Q: The target is the BclA C-terminal domain-containing protein from Eubacteriales.

Target sequence: MKMNVYDCRTDDNCQAGCPKTPCCPQPCCTPCCPPICIPCQEYAMFHILDNAAASNTDLTLLPILISSGQVIAPVSGTEISLAQGHIFEISYQVTATGSTAGSFQVEPLINLVPEASHSTTAQLSEAGMSASVSAAFLVSTLTAPGTFSLQYTGPNASSVTGAVVIRELA

Starting minibinder: DRRKRRLIRRYRRLLDFFARSGDPILQNYLSAYQRLIPSLRNARDGDKDEDYATAAEALRLLRRVERRFRRRRR

Predicted complex (target, then binder):
Amino acid sequence: MKMNVYDCRTDDNCQAGCPKTPCCPQPCCTPCCPPICIPCQEYAMFHILDNAAASNTDLTLLPILISSGQVIAPVSGTEISLAQGHIFEISYQVTATGSTAGSFQVEPLINLVPEASHSTTAQLSEAGMSASVSAAFLVSTLTAPGTFSLQYTGPNASSVTGAVVIRELA
Amino acid sequence: DRRKRRLIRRYRRLLDFFARSGDPILQNYLSAYQRLIPSLRNARDGDKDEDYATAAEALRLLRRVERRFRRRRR
């Protein structure tokens, strides 16, 4: 059991304003929890790097930075697991270059279910054009774990690049 | 070209270790990074410096994951 995961809910002095430096020192209060720590928030960044994508393609999510891997971790080349019991902030930025003109869509999926309210679209007016989309949103796994993936829909793309950042808030 | 071949060789060596481990967590990382090799092969020399920087960062992460796996075995 990690000492910095103890429950400080019963003591206001333990929860707010815990300075990182004095995890161990107690103020002149009675000891409530040793040490006083701010919970470590998990984070991860993934790069999108696809040299070709057809419509309805799950985008490659290449892990670049992962904190512990206990809460946010890859499941496959296109899916990321989100542990139960948390609130996450997810943001993505995607740049696509089309082989032909047309409208493209990037849509996040949670547990393989499209999240249409967080999808984005852009127009490629001619072949060889690039366009970028981005969005940020919250995901709750308080009641069940989740997976995250990102789907491209649109004209054939000769390049899809970008990034996904996932940060645990709670 | 020589930088690309060197990176691909280093990735293959590390991914072979992950594949032979039998560990489900390492298999998840393997799935993600096996897709990087075709991307590096298709990249032109000098025009995809961001792709090589991404690959270098990914290699550092894979080594960190390998070290965590070794510590859990001890």

A: Every structure and binding outcome here is computed; nothing is measured.

Q: Is the Ala32Asn candidate predicted to bind more tightly or more loosely than the starting binder, our reference?

A: More loosely. The swap puts a polar side chain in the binder's second helix, but neither version has a reliable bound position, so contacts cannot explain the result.

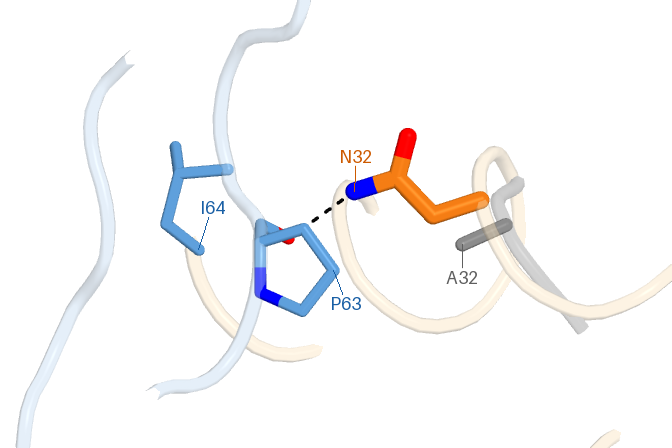
Ala32Asn near target Pro63 and Ile64, with the old binder overlaid on the new pose, the old side chain gray, the new orange and target residues blue. Each close-up shows one of several predicted models, with close polar atoms joined by dashes; a bond that most other predictions lack is treated as absent in the text.

Q: Is predicted binding stronger or weaker with Asp51Val and Ala53Ser?

A: Stronger, and this becomes the reference. In the third helix, Val51 rests against target Leu49, while Ser53 finds no consistent partner. Replacing a charge beside leucine with a hydrocarbon plausibly helps, though the swaps are not separated.

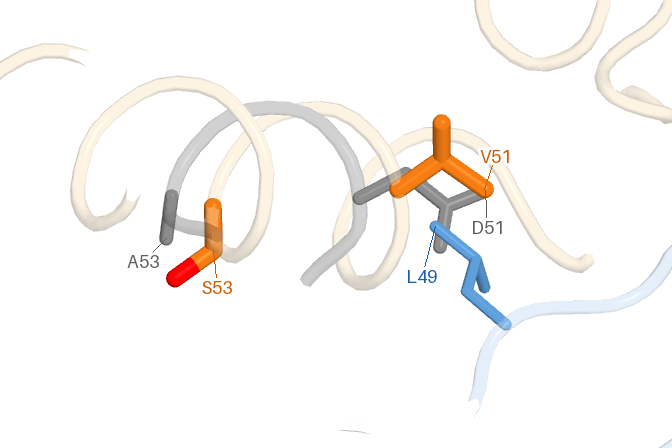
Asp51Val and Ala53Ser, with target Leu49.

Q: Which way does computed affinity move with Tyr52Phe?

A: It stays about level, so the reference stands. Neither ring keeps contact with the target, and despite some shifts elsewhere, the lost hydroxyl seems unimportant.

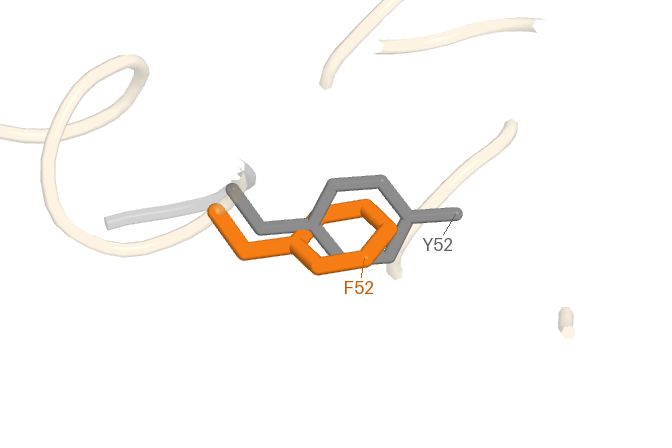
Tyr52Phe, with no target residue close enough to draw.

Q: What would you anticipate from Ser31Asp, Leu61Phe and Glu66Val?

A: A predicted improvement, and all three are kept. Ser31 only grazes target Ser76 and Gly77, whereas Asp31 hydrogen-bonds to the Gly77 backbone. Phe61 retains leucine's contacts with target Pro63, Ile64 and Ile66 and adds Leu65, so its broad ring may suit this hydrophobic strand. Binder position 66 stays off the interface.

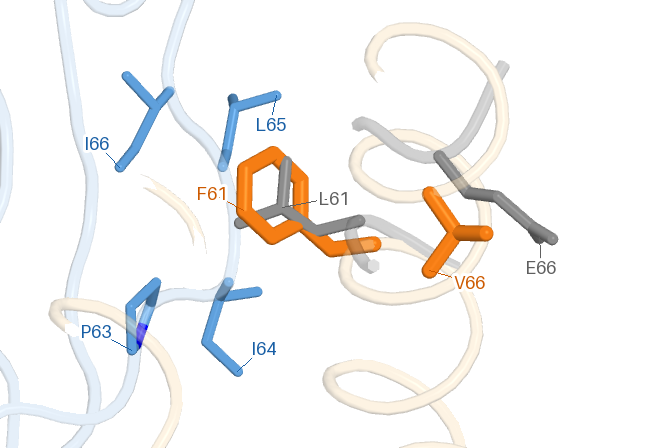
Leu61Phe and Glu66Val, with target Pro63, Ile64, Leu65 and Ile66.

Q: Does Ala58Asn bring stronger modelled binding?

A: No, it weakens, and the swap is dropped. Ala58 nestles against target Leu62; asparagine instead meets target Ile64 and hydrogen-bonds to His47. Binder Phe61 also loses target Ile66. The new bond apparently cannot repay the disturbed hydrophobic fit.

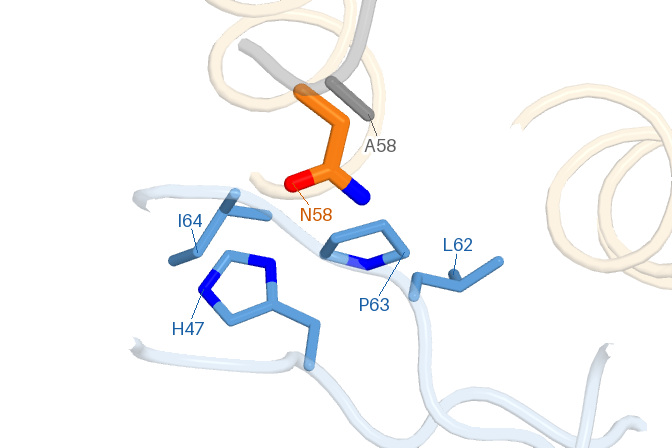
Ala58Asn, with target His47, Leu62, Pro63 and Ile64.

Q: Do you estimate that Asp31Gln with Val51Glu improves, impairs or maintains binding?

A: They are predicted to impair it greatly, so neither stays. Gln31 keeps the bond to target Gly77, but Glu51 places a charge against target Leu49, a likely cost. Binder Leu36 and Ala58 also lose target Leu62, and binder Ser39 loses its bond to the Leu49 backbone.

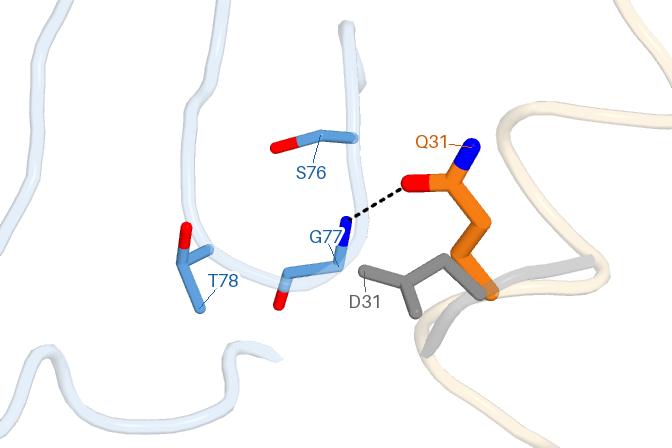
Asp31Gln, with target Ser76, Gly77 and Thr78.

Q: Is the candidate with Arg35Asn, Pro38Val and Glu57Asp expected to hold more tightly or more loosely?

A: More loosely, so the reference remains. Asn35 hydrogen-bonds to target Thr60, where arginine lies against it. Binder position 38 still skims target Asn51, and position 57 still meets target Ile64. However, binder Asp31 and Ala32 both lose target Gly77, which may outweigh the new bond.

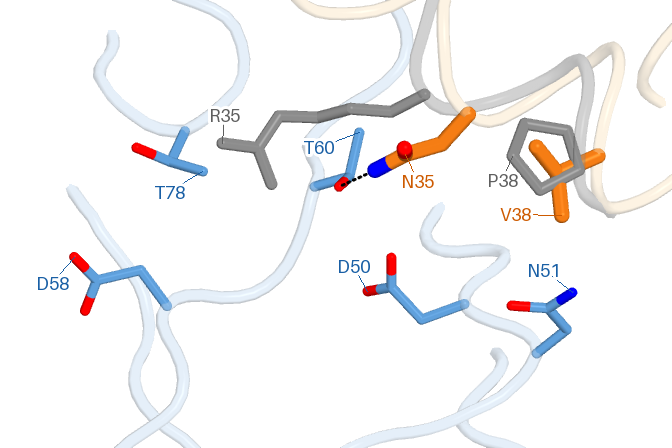
Arg35Asn and Pro38Val, with target Asp50, Asn51, Asp58, Thr60 and Thr78.

Q: Stronger or weaker in the predictions: Asp31Val, Arg35Ile and Leu36Ile?

A: Much weaker, and all are discarded. Val31 touches target Ser76, but its side chain cannot hydrogen-bond to Gly77. Ile35 still meets target Thr60, while Ile36 largely withdraws from target Leu49 and Leu62. Binder Ala32 and Ala58 lose Leu62 too. Three β-branched residues may fit this helix poorly.

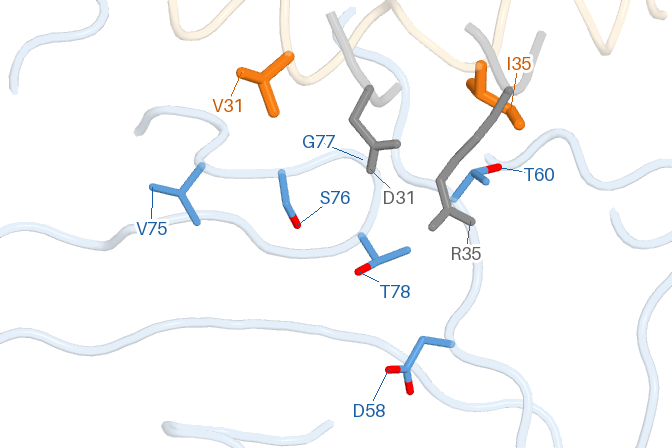
Asp31Val and Arg35Ile, with target Asp58, Thr60, Val75, Ser76, Gly77 and Thr78.

Q: Where does predicted affinity go with Asn42Leu and Arg68Tyr?

A: Downward, leaving the reference in place. Leu42 makes fuller contact with target Asn51, but Tyr68 forfeits arginine's hydrogen bond to the target's Ser68 backbone. That loop may need a long, flexible donor.

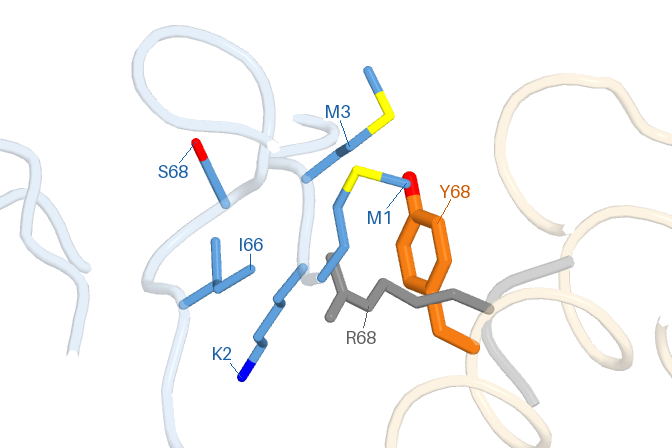
Arg68Tyr, with target Met1, Lys2, Met3, Ile66 and Ser68.

Q: What outcome would you expect from Leu36Ala, Ser39Met and Phe61Pro?

A: A predicted decline, so none is adopted. Ala36 gives up target Leu49 and Leu62. Met39 trades serine's bond to the Leu49 backbone for contacts with target Leu49, Asp50, Asn51 and Thr60. Pro61 retains only target Ile64 and may kink the third helix, making it a reasonable suspect.

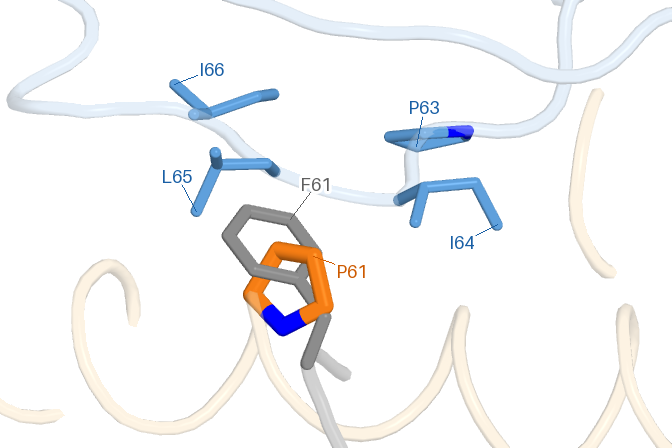
Phe61Pro, with target Pro63, Ile64, Leu65 and Ile66.

Q: Does Arg64Ile strengthen computed binding?

A: Yes, giving a new reference. The arginine only brushes target Ile64 and Leu65, and the isoleucine makes no lasting contact. Binder Arg68 shifts its backbone bond from target Ser68 to Ile66, so any benefit may be indirect.

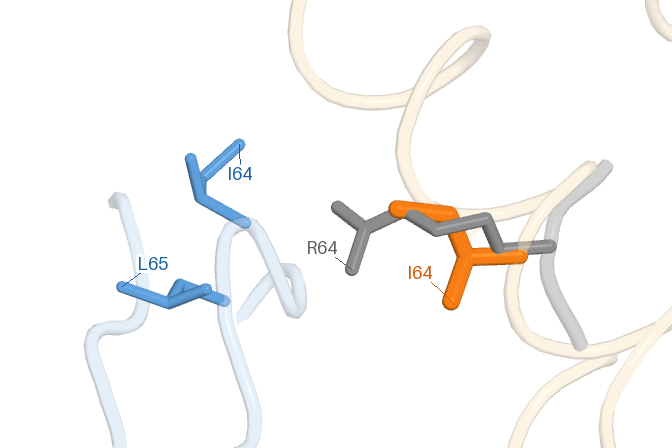
Arg64Ile, with target Ile64 and Leu65.

Q: Are Asp49Pro and Thr54Val likely to improve, impair or maintain binding?

A: The prediction is that they improve it, and both carry forward. Binder position 49 stays clear of the target. Val54, like threonine, sits against target His47 and Leu49. The contacts do not explain the gain, though a methyl may suit that spot better than a hydroxyl.

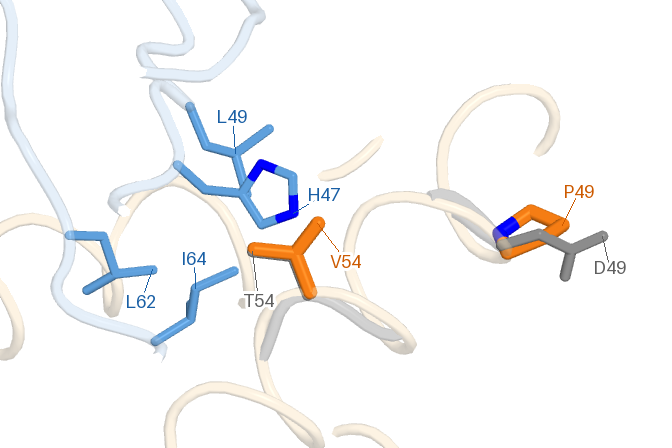
Thr54Val and Asp49Pro, with target His47, Leu49, Leu62 and Ile64.

Q: With Leu36Ala and Ser39Ala, is modelled binding tighter or looser?

A: Tighter, and the reference takes both. Ala36 again gives up target Leu49 and Leu62, while Ala39 exchanges serine's backbone bond for nonpolar contact with Leu49. Binder Asn42 now reaches target Asn51, and binder Arg44 bonds to target Ser158. Smaller side chains may let the helix settle closer. Leu36Ala evidently can be tolerated, depending on its companions.

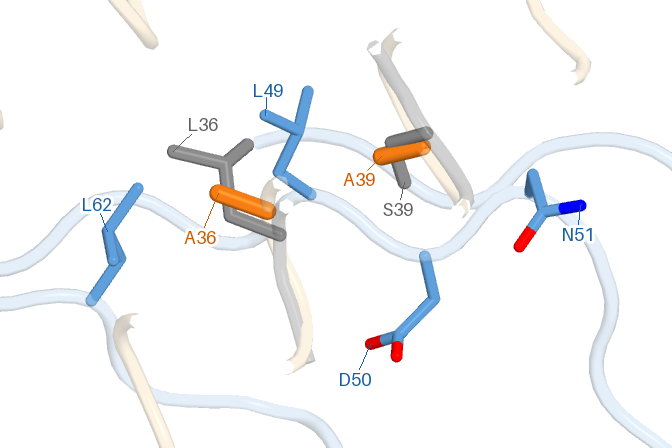
Ser39Ala and Leu36Ala, with target Leu49, Asp50, Asn51 and Leu62.

Q: Do Pro38Ala and Asp47Gln make predicted binding stronger or weaker?

A: Stronger, so both are retained. Ala38, like proline, only skims target Asn51, but should suit a helix better. Asp47 hardly reaches target Ser159, whereas the longer Gln47 lies against target Asn51 and bonds to the Ser158 backbone. Binder Ala39 and Glu50 gain hydrogen bonds to target Asn51 and Thr161 respectively, although the new Asn42 and Arg44 contacts lapse.

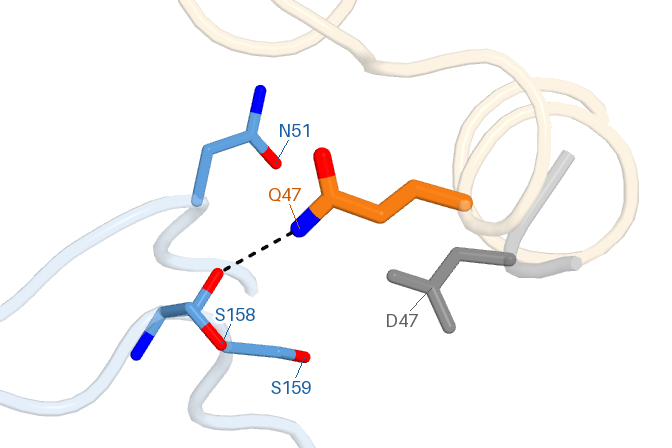
Asp47Gln, with target Asn51, Ser158 and Ser159.

Q: Which direction does expected affinity take with Phe61Leu and Arg68Thr?

A: Downward, and neither is kept. Leu61 touches the same target residues as phenylalanine, but the short Thr68 loses arginine's bonds to the backbone of target Ile66 and Ser67. That echoes the tyrosine candidate, though the smaller side chain at 61 could also contribute.

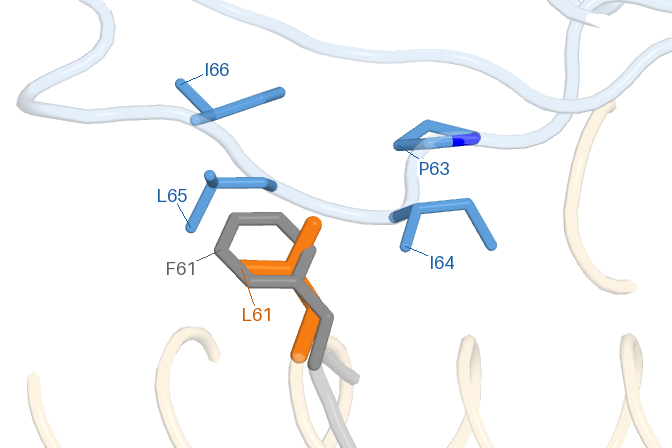
Phe61Leu, with target Pro63, Ile64, Leu65 and Ile66.

Q: Which design comes out best overall?

A: The reference that gained Pro38Ala and Asp47Gln. It is predicted to bind far better than the start, with a confidently modelled interface.

Its sequence: DRRKRRLIRRYRRLLDFFARSGDPILQNYLDAYQRAIAALRNARDGQKPEVYSVAAEALRFLRIVVRRFRRRRR

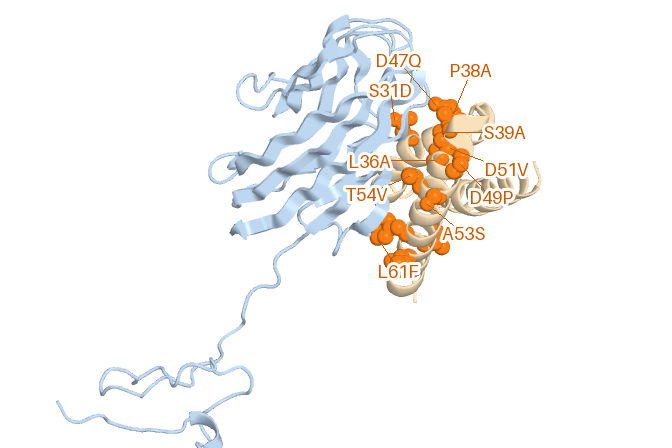
The whole final complex, with the target pale blue, the binder pale orange and side chains that differ from the start as orange spheres.

Q: What does this target want from a binder?

A: The predictions favor two helices covering its hydrophobic strands. On the binder, that means valines at 51 and 54 against target Leu49, and small nonpolar residues at 32, 36, 39 and 58 around target Leu49 and Leu62. Aromatic Tyr29, Tyr33 and Phe61 cover the target's stretch from Leu62 to Ile66.

Around that core, they favor polar side chains that reach the target's backbone: binder Asp31 to Gly77, Arg44 and Gln47 to Ser158, and Arg68 to Ile66 and Ser67. Binder Arg35 and Glu50 add bonds to target Thr60 and Thr161.

They disfavor asparagine at binder position 58 and, less certainly because those swaps come in groups, a charge at 51, proline at 61, β-branched residues at 31, 35 and 36 together, and replacing Arg68.